Reshaping an Antibody Fv Against the B5 Domain of Phenylalanine-tRNA Ligase

The starting design was an antibody Fv whose heavy chain (HC) and light chain (LC) lay across a largely helical surface of its target, the B5 domain of the phenylalanine-tRNA ligase beta subunit from Archaeoglobus fulgidus. All structures, and all judgments of whether a change strengthened, weakened or preserved binding, were computed rather than measured.

Target sequence: LDVRFMEVDVDEVNSLLGLSLSAEEIKESLEKMRFSCEIEGEKLKVGIPPYRADIMHEWDVIEDVAIGYGYENITP

Starting design: VH: QVQLQQSGPRLVRPSQTLSLTCAISGDSVNRYFLAQNWIRQSPSRGLEWLGYTYYRSSWYNDYAVSVKSRITVNPDTSRNQFTLQLNSVTPEDTALYYCARGLRRLSPHYWGQGTLVTVSS VL: QSALTQPASVSGSPGQSITISCTGTSSDIGGYDYVSWYQQHPDKAPKVLLYYVDRRPSGVSSRFSGSKSGNTASLTISGLQAEDQADYHCSSYTSDSKHVFGGGTKLTVL

The two are predicted to dock like this:
């Protein structure tokens, strides 16, 4: 079916994960998770693969940023 | 470094409630996106995920279908720990119980030392 | 509650490569890439070897690699060593927001 899109705020990613990632680093992390991603200023337009029925909220996308960046890089 | 330390009884009678505690050091129990899991292991069933709790502006749970009528996993932010309560136990609940912690959608990265619980009369 | 299917045992000689399979359904391995592999030595808690199909945490040897095709995930251990003798478990996230494990595979190094 259709690709869904979500807007992801760079500051929200960094606030929730406790990181200081650039928009490009977030884009790269999401692309490793098979999202499409375009940087639009301080936000990213994220295309969600149709088979990802578990992505229902911006914060679900942010969880996948953590995985794409590397689980060991986000733990204390 | 994050560490998980388990405590709780090793012998429980049938029909009683099994209660175990997992204390977290090196991180907060309500760290966003990290789930607090309970997993058990027995020779006959191997590793079995029981359920988790996680914080995402409020506390959420999910439990394995096989135990969801009897299980509760609760956080305790004041003590930085979380608990397992499993009601109405039978000998089939005899197992090595682990607490474990990781991102909600990934299997856990941090594991406690394990607590062998025997359910018998 | 689907279980993931693993062979009960595999064996290999030092220096060889071995592969352990983990087969599920479209509701778990087939539908998501949240597949993990654990190594467990006797009397020890499981230790994560791989997550998200093929990612290695820091400190895990590059001899461990993972892949997925359809509903089957695979763990490959290259350059087999004596200390690789252990139990190996796969796990996956499911479409109803739960986790499942495979039955485990005992690896014997001959």
């Amino acid at each position: 079916l259709d690709v869904r899109f979500m807007e992801v705020d760079v500051d929200e990613v960094n606030s929730l994960l406790g990181l200081s990632l650039s928009a490009e680093e977030i884009k790269e992390s999401l692309e490793k998770m098979r999202f499409s991603c375009e940087i639009e200023g301080e936000k990213l337009k994220v295309g969600i693969p149709p088979y990802r029925a578990d992505i229902m909220h911006e914060w679900d996308v942010i969880e996948d940023v953590a995985i794409g960046y590397g689980y060991e890089n986000i733990t204390p | 470094q994050v560490q998980l330390q388990q405590s709780g009884p090793r012998l429980v009678r049938p029909s009683q409630t099994l209660s175990l505690t997992c204390a977290i050091s090196g991180d907060s129990v309500n760290r966003y996106f990290l789930a607090q899991n309970w997993i058990r292991q027995s020779p006959s069933r191997g590793l079995e995920w029981l359920g988790y709790t996680y914080y995402r502006s409020s506390w959420y749970n999910d439990y394995a279908v096989s135990v969801k009528s009897r299980i509760t996993v609760n956080p305790d932010t004041s003590r930085n720990q979380f608990t397992l309560q499993l009601n109405s136990v039978t000998p089939e609940d005899t197992a090595l119980y682990y607490c474990a912690r990781g991102l909600r959608r990934l299997s856990p990265h941090y594991w406690g030392q394990g607590t062998l619980v025997t359910v018998s009369s | 509650q689907s279980a993931l299917t693993q062979p009960a045992s595999v064996s290999g000689s030092p220096g060889q490569s071995i592969t352990i399979s983990c087969t599920g359904t479209s509701s778990d391995i087939g539908g998501y890439d949240y597949v993990s592999w654990y190594q467990q030595h006797p009397d020890k808690a499981p230790k994560v070897l791989l997550y998200y199909v093929d990612r290695r945490p820091s400190g895990v040897s590059s001899r461990f690699s993972g892949s997925k095709s359809g509903n089957t995930a695979s763990l490959t251990i290259s350059g087999l060593q004596a200390e690789d003798q252990a139990d190996y478990h796969c796990s996956s996230y499911t479409s109803d927001s739960k986790h499942v494990f495979g039955g485990g595979t005992k690896l014997t190094v001959l």

Residues were numbered sequentially along each chain, without an antibody numbering scheme. HC Tyr32 and HC Phe33 rested on a hydrophobic patch around target Leu16 and Trp59. Beside it, HC Arg56, Arg104 and Arg105 formed salt bridges with an acidic cluster made of target Asp54, Asp60 and Glu63. A second nonpolar surface, comprising target Met33, Ala66, Ile67 and Tyr71, received HC Leu103, HC Leu106 and several LC tyrosines. In each round, replacements were made in the best design so far, called the parent sequence, and judged against it.

In round 1, the predicted effect of HC Ser57Thr and HC Arg104Leu on binding was neutral. HC Thr57 lost the serine's contact with target Trp59, and HC Leu104 exchanged salt bridges to target Asp60 and Glu63 for a hydrogen bond from its backbone to Glu63. The bridges may have been worth little, since charged groups must shed water to pair. The parent sequence was retained.

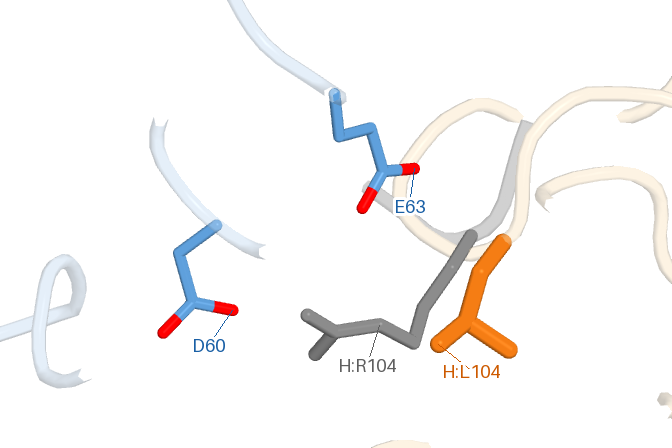
HC Arg104Leu near target Asp60 and Glu63, with the old side chain in gray, the new one in orange and the target residues in blue. Only one of the repeated predictions is pictured each time, with dashes for its possible hydrogen bonds; the text goes by what most predictions agree on, which may be fewer bonds.

Introduced in round 2, LC Lys98Arg was a neutral change for modelled binding and was not kept. Neither side chain made steady contact with the target from this position in CDR-L3. Elsewhere, HC Arg56 lost its salt bridge to target Glu63 without evident cost.

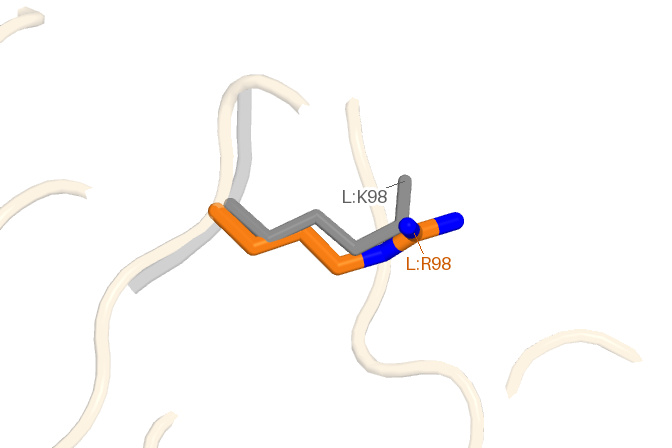
LC Lys98Arg, with no target residue close enough to be drawn.

After HC Arg104Tyr and LC Tyr93Lys in round 3, the binder was expected to hold the target about as tightly as the parent sequence, which stayed in place. HC Tyr104 gave up the arginine's salt bridges but lay against target Glu63 and hydrogen-bonded to it. LC position 93 had no steady contact before or after. Once more, the charge at HC position 104 appeared dispensable.

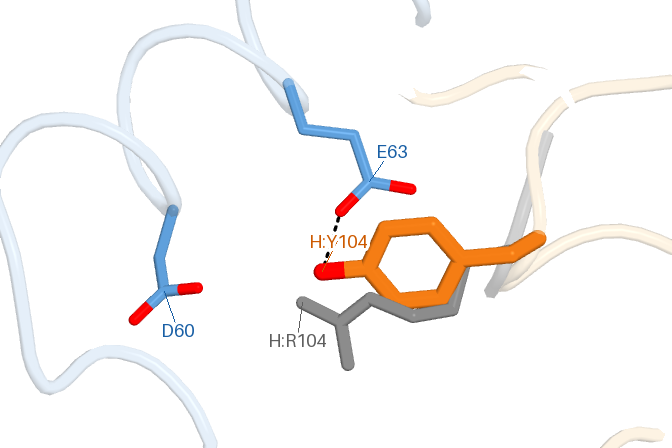
HC Arg104Tyr beside target Asp60 and Glu63.

For HC Arg105His, in round 4, the computed effect on binding was unfavorable. The arginine had reached from CDR-H3 to form salt bridges with target Asp54, Asp60 and Glu63, and had hydrogen-bonded to the Asp54 backbone. Histidine, shorter and usually uncharged, made only a hydrogen bond to Glu63. The lost network apparently outweighed any relief from repulsion by nearby target Arg52, and the arginine was retained.

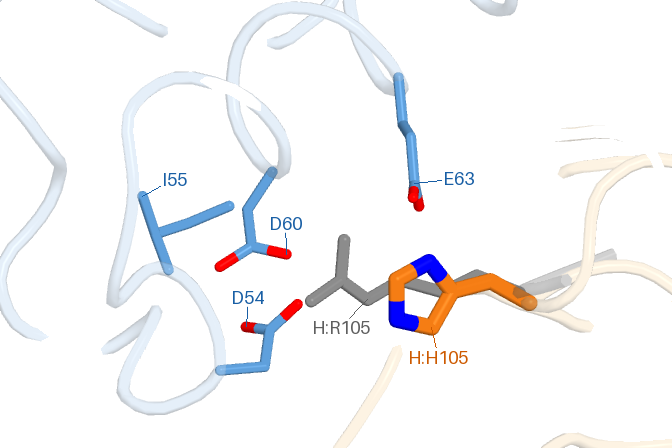
HC Arg105His among target Asp54, Ile55, Asp60 and Glu63.

In round 5, LC Arg55Lys had a neutral effect on predicted binding and was set aside. The arginine, in CDR-L2, had hydrogen-bonded to the backbone of target Lys32 and Ile67, whereas the lysine only grazed target Met33 and Ile67. Those hydrogen bonds therefore seemed to contribute little.

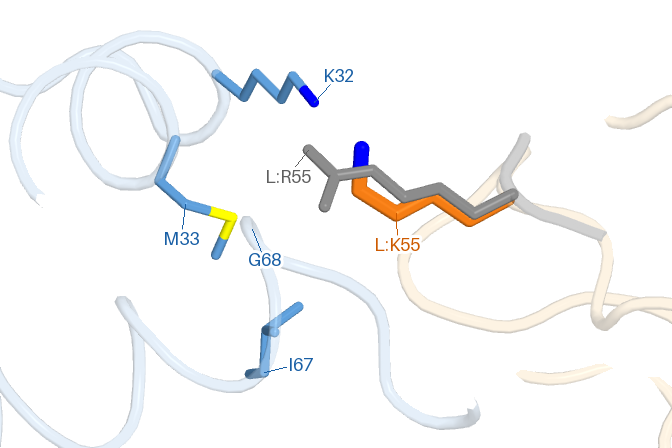
LC Arg55Lys near target Lys32, Met33, Ile67 and Gly68.

Introduced in round 6, LC Gly31Met was a predicted improvement for binding and entered the parent sequence. Like the glycine, this CDR-L1 methionine scarcely reached target Tyr51. Its neighbor LC Tyr32 gained contact with target Arg52, while LC Tyr34 lost contacts with target Asp64 and Ile67, and LC Arg55 lost its hydrogen bond to Ile67. Replacing a flexible glycine may have altered the loop, but the contacts did not explain the gain.

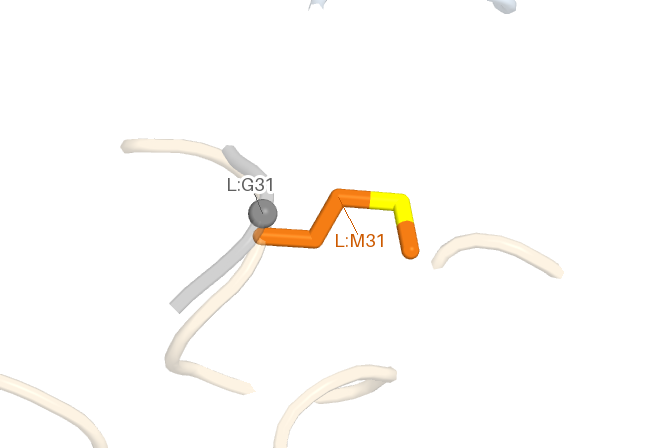
LC Gly31Met, with no target residue near enough to be shown.

After LC Arg55Phe in round 7, the binder was predicted to hold the target more tightly than the parent sequence did. A hydrogen bond to the backbone of target Lys32 gave way to packing against Lys32, Met33 and Ile67. The ring probably suited this largely nonpolar surface better than either arginine or lysine, because it could cover the surface without burying a charge of its own. The replacement was carried forward.

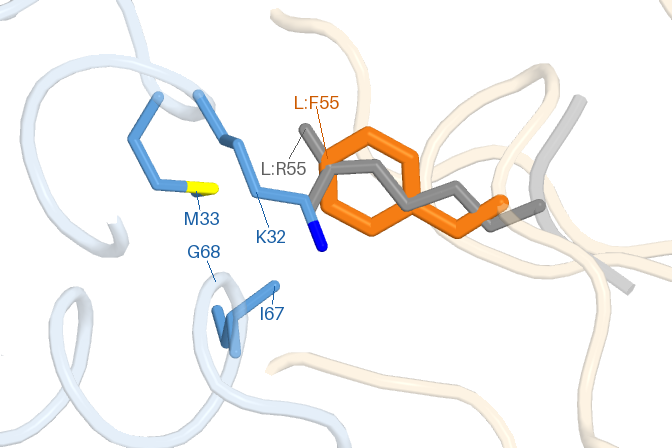
LC Arg55Phe with target Lys32, Met33, Ile67 and Gly68.

Round 8 combined HC Leu106Phe with LC Tyr32Phe, and the computed verdict on binding was strongly unfavorable. HC Phe106 still lay against target Ile67, as the leucine had, while LC Phe32 kept contact with target Asp54 but lost target Arg52. These modest differences did not account for so large a decline, and this round alone could not apportion it. Both replacements were discarded.

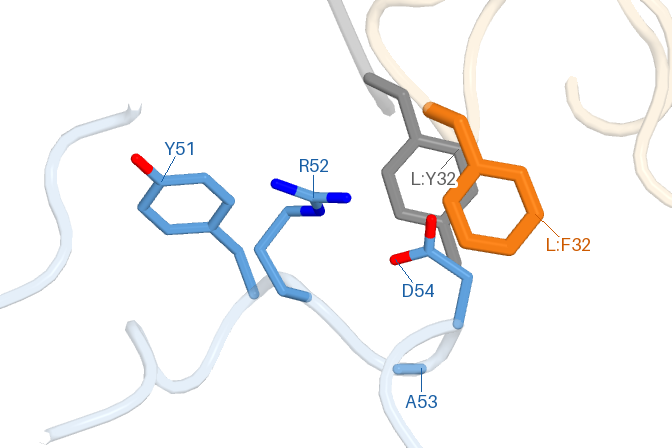
LC Tyr32Phe beside target Tyr51, Arg52, Ala53 and Asp54.

In round 9, the modelled effect of LC Tyr51Phe and LC Phe55His on binding was negative, and neither was kept. Without its hydroxyl, the framework residue at LC position 51 lost a hydrogen bond to target Glu72 and rested against target Ile67 instead. LC His55 still met target Lys32 but no longer covered Met33 or Ile67. A smaller, more polar ring plausibly fitted that surface less well, although either replacement could have been responsible.

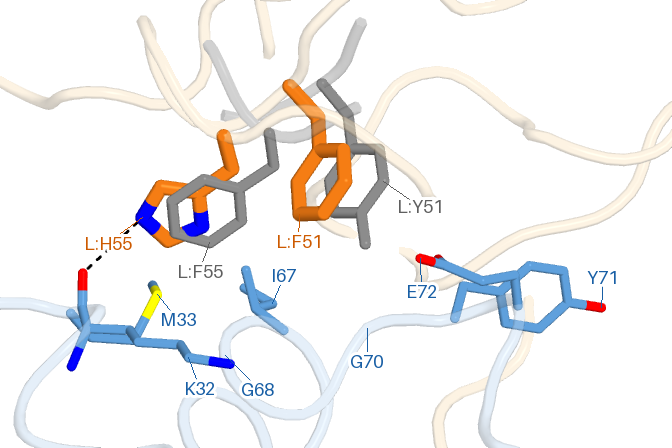
LC Phe55His and LC Tyr51Phe among target residues including Lys32, Met33, Ile67, Tyr71 and Glu72.

Introduced alone in round 10, LC Tyr32Phe was a neutral change for predicted binding and was not adopted. The ring again kept target Asp54 and lost target Arg52, so the hydroxyl appeared unimportant. This pointed to HC Leu106Phe, alone or in combination, as the cause of the large decline in round 8. Perhaps the space beside target Ile67 could not accommodate a rigid ring.

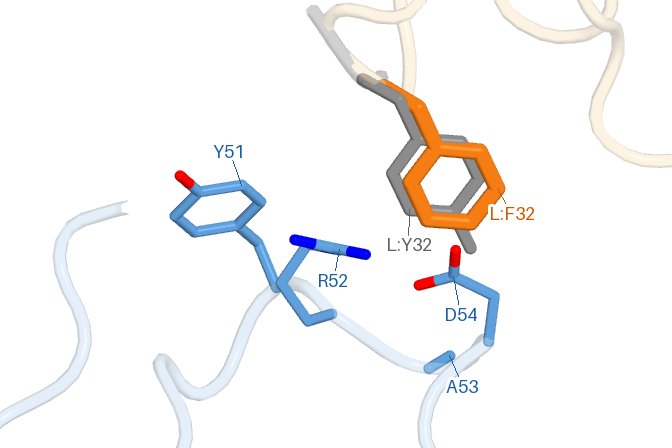
LC Tyr32Phe and the target segment from Tyr51 to Asp54.

After HC Tyr110Ile and LC Tyr52Leu in round 11, the binder was expected to hold the target more loosely than the parent sequence did. HC Ile110 lost the tyrosine's hydrogen bond and packing with target Thr75. LC Leu52 preserved contact with target Met33 and Ile67, but LC Phe55 lost its contact with Met33, and hydrogen bonds from HC Arg31 and LC Tyr34 changed partners. The two effects could not be separated, and the pair was dropped.

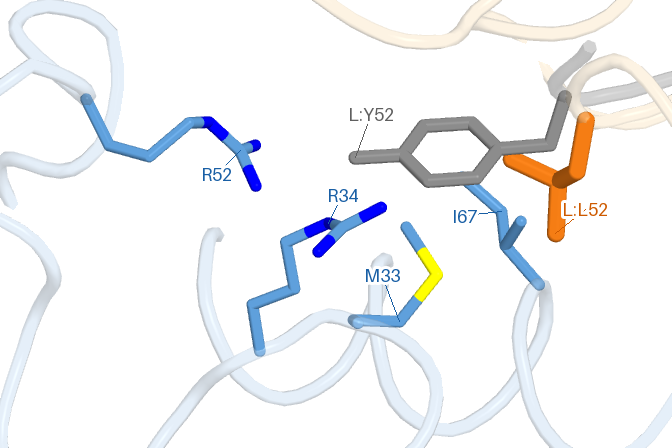
LC Tyr52Leu near target Met33, Arg34, Arg52 and Ile67.

For HC Arg56Tyr with HC His109Leu, in round 12, the calculation showed essentially no effect on binding. HC Tyr56 surrendered salt bridges to target Asp60 and Glu63, stayed against target Trp59 and reached target Leu16. HC Leu109 kept target Tyr71 and added Glu72. With several nearby contacts also shifting, gains may have offset losses. The parent sequence was unchanged.

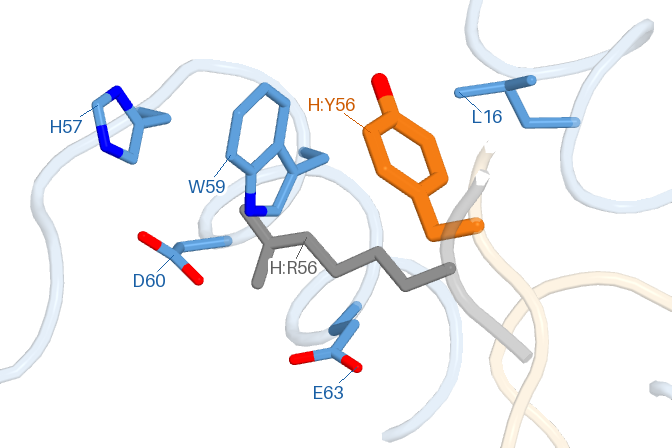
HC Arg56Tyr with target Leu16, His57, Trp59, Asp60 and Glu63.

In round 13, the predicted effect of HC Tyr32Trp and HC Tyr110Leu on binding was positive, and both joined the parent sequence. HC Trp32 met target Leu16 and Trp59, as the tyrosine had, and its larger ring may have buried more of them. HC Leu110 let go of target Thr75, while contacts appeared between HC Val2 and target Pro76 and between LC Pro57 and target Tyr71. Neither replacement could be credited alone, but the hydrogen bond from HC Tyr110 was evidently not essential.

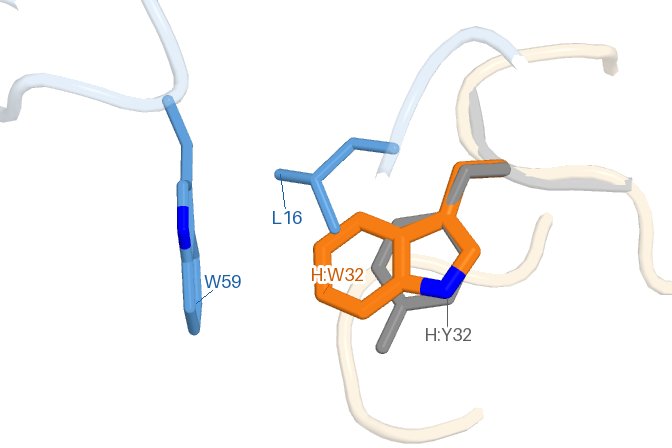
HC Tyr32Trp beside target Leu16 and Trp59.

Introduced in round 14, HC Phe33Met was neutral for computed binding and was not carried forward. The phenylalanine had touched target Leu16, Leu17, Trp59, Ile62 and Glu63, of which methionine retained only Glu63. However, HC Trp32 picked up Leu17, Ile62 and Glu63. The adjacent ring in CDR-H1 seemed to compensate, so the neutral result did not imply that the patch was unimportant.

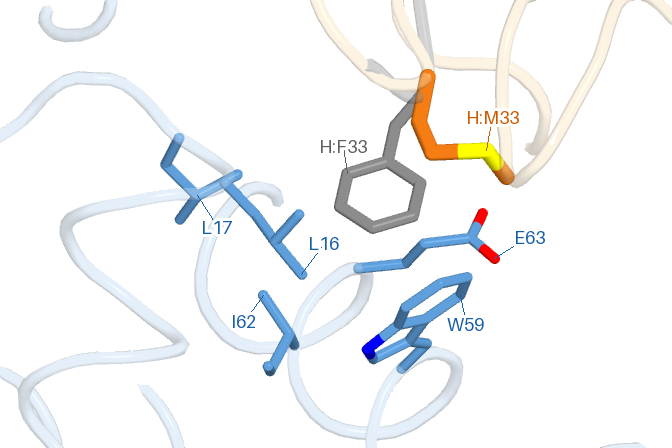
HC Phe33Met among target Leu16, Leu17, Trp59, Ile62 and Glu63.

After HC Arg104Leu alone in round 15, the modelled binder held the target about as tightly as the parent sequence, which was retained. The leucine only brushed target Glu63, and the salt bridges to Asp60 and Glu63 disappeared. This agreed with rounds 1 and 3 and contrasted with round 4: adjacent arginines facing the same acidic cluster could differ considerably in value.

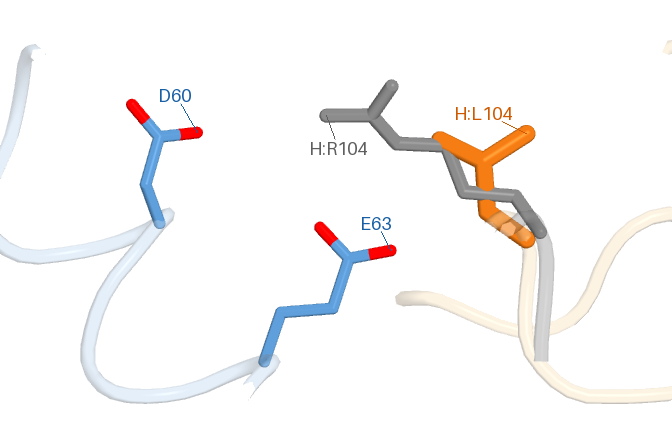
HC Arg104Leu alongside target Asp60 and Glu63.

Round 16 paired HC Trp32Gly with HC Leu110Tyr, and the prediction for binding was unfavorable. HC Gly32 lost target Trp59 and hardly reached Leu16, while the restored HC Tyr110 made only marginal contact with target Thr75. Uncovering the hydrophobic patch and loosening the loop was a likely explanation, though the reversion might also have contributed. Neither replacement was kept.

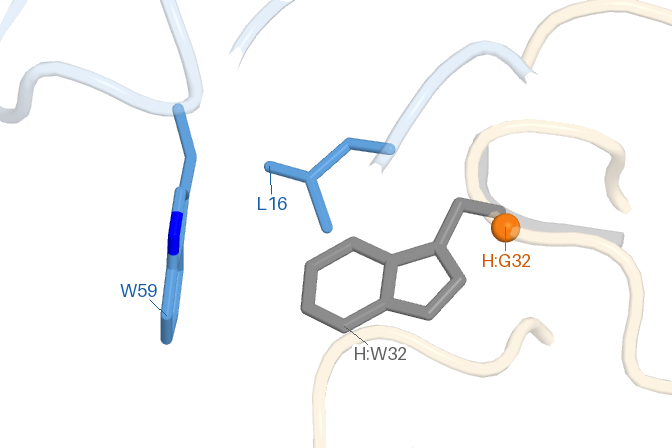
HC Trp32Gly near target Leu16 and Trp59.

In round 17, the expected effect of HC Gly26Leu on binding was neutral, and the parent sequence stood. Glycine and leucine alike only skimmed target Pro76, so the added side chain apparently found little to bury at this edge of the interface.

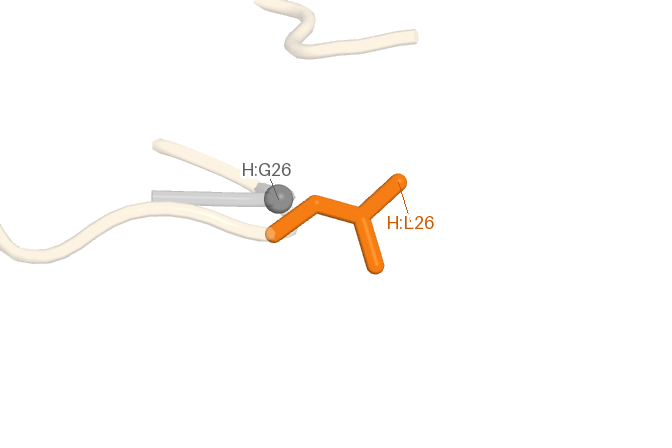
HC Gly26Leu, with no target residue close enough to appear.

The best design overall was the one produced in round 13, carrying LC Gly31Met, LC Arg55Phe, HC Tyr32Trp and HC Tyr110Leu. It was predicted to bind far better than the starting design, and its interface was modelled with confidence.

Final design: VH: QVQLQQSGPRLVRPSQTLSLTCAISGDSVNRWFLAQNWIRQSPSRGLEWLGYTYYRSSWYNDYAVSVKSRITVNPDTSRNQFTLQLNSVTPEDTALYYCARGLRRLSPHLWGQGTLVTVSS VL: QSALTQPASVSGSPGQSITISCTGTSSDIGMYDYVSWYQQHPDKAPKVLLYYVDFRPSGVSSRFSGSKSGNTASLTISGLQAEDQADYHCSSYTSDSKHVFGGGTKLTVL

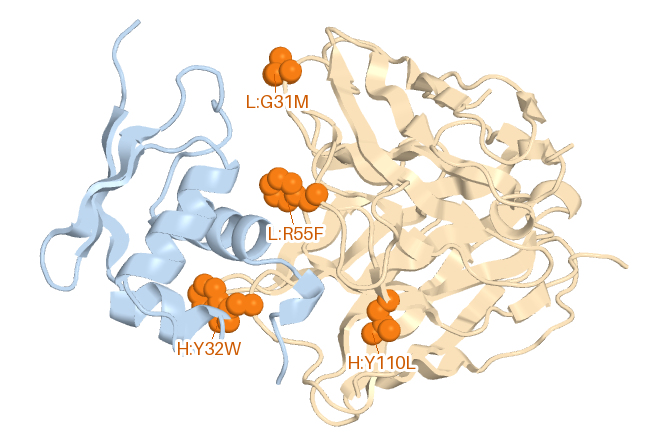
The whole final complex, with the target in pale blue, the binder in pale orange and the side chains that differ from the start as orange spheres.

Taken together, the predictions favored a binder that covered both nonpolar surfaces and placed an arginine in the acidic cluster. At target Leu16 and Trp59, they favored large hydrophobic side chains at HC positions 32 and 33, with methionine tolerated at 33 when tryptophan stood beside it. At target Met33 and Ile67, they favored phenylalanine over a charged residue at LC position 55, accompanied by LC Tyr52 and HC Leu106. The acidic cluster called for the reach and charge of HC Arg105, whereas HC position 104 accepted leucine or tyrosine. Methionine was preferred to glycine at LC position 31, for reasons that remained unclear.

The changes to avoid, by the same predictions, were histidine at HC position 105 and, by inference, phenylalanine at HC position 106. Glycine at HC position 32, histidine at LC position 55, phenylalanine at LC position 51 and leucine at LC position 52 also warranted caution, although each was tested only as one member of a pair.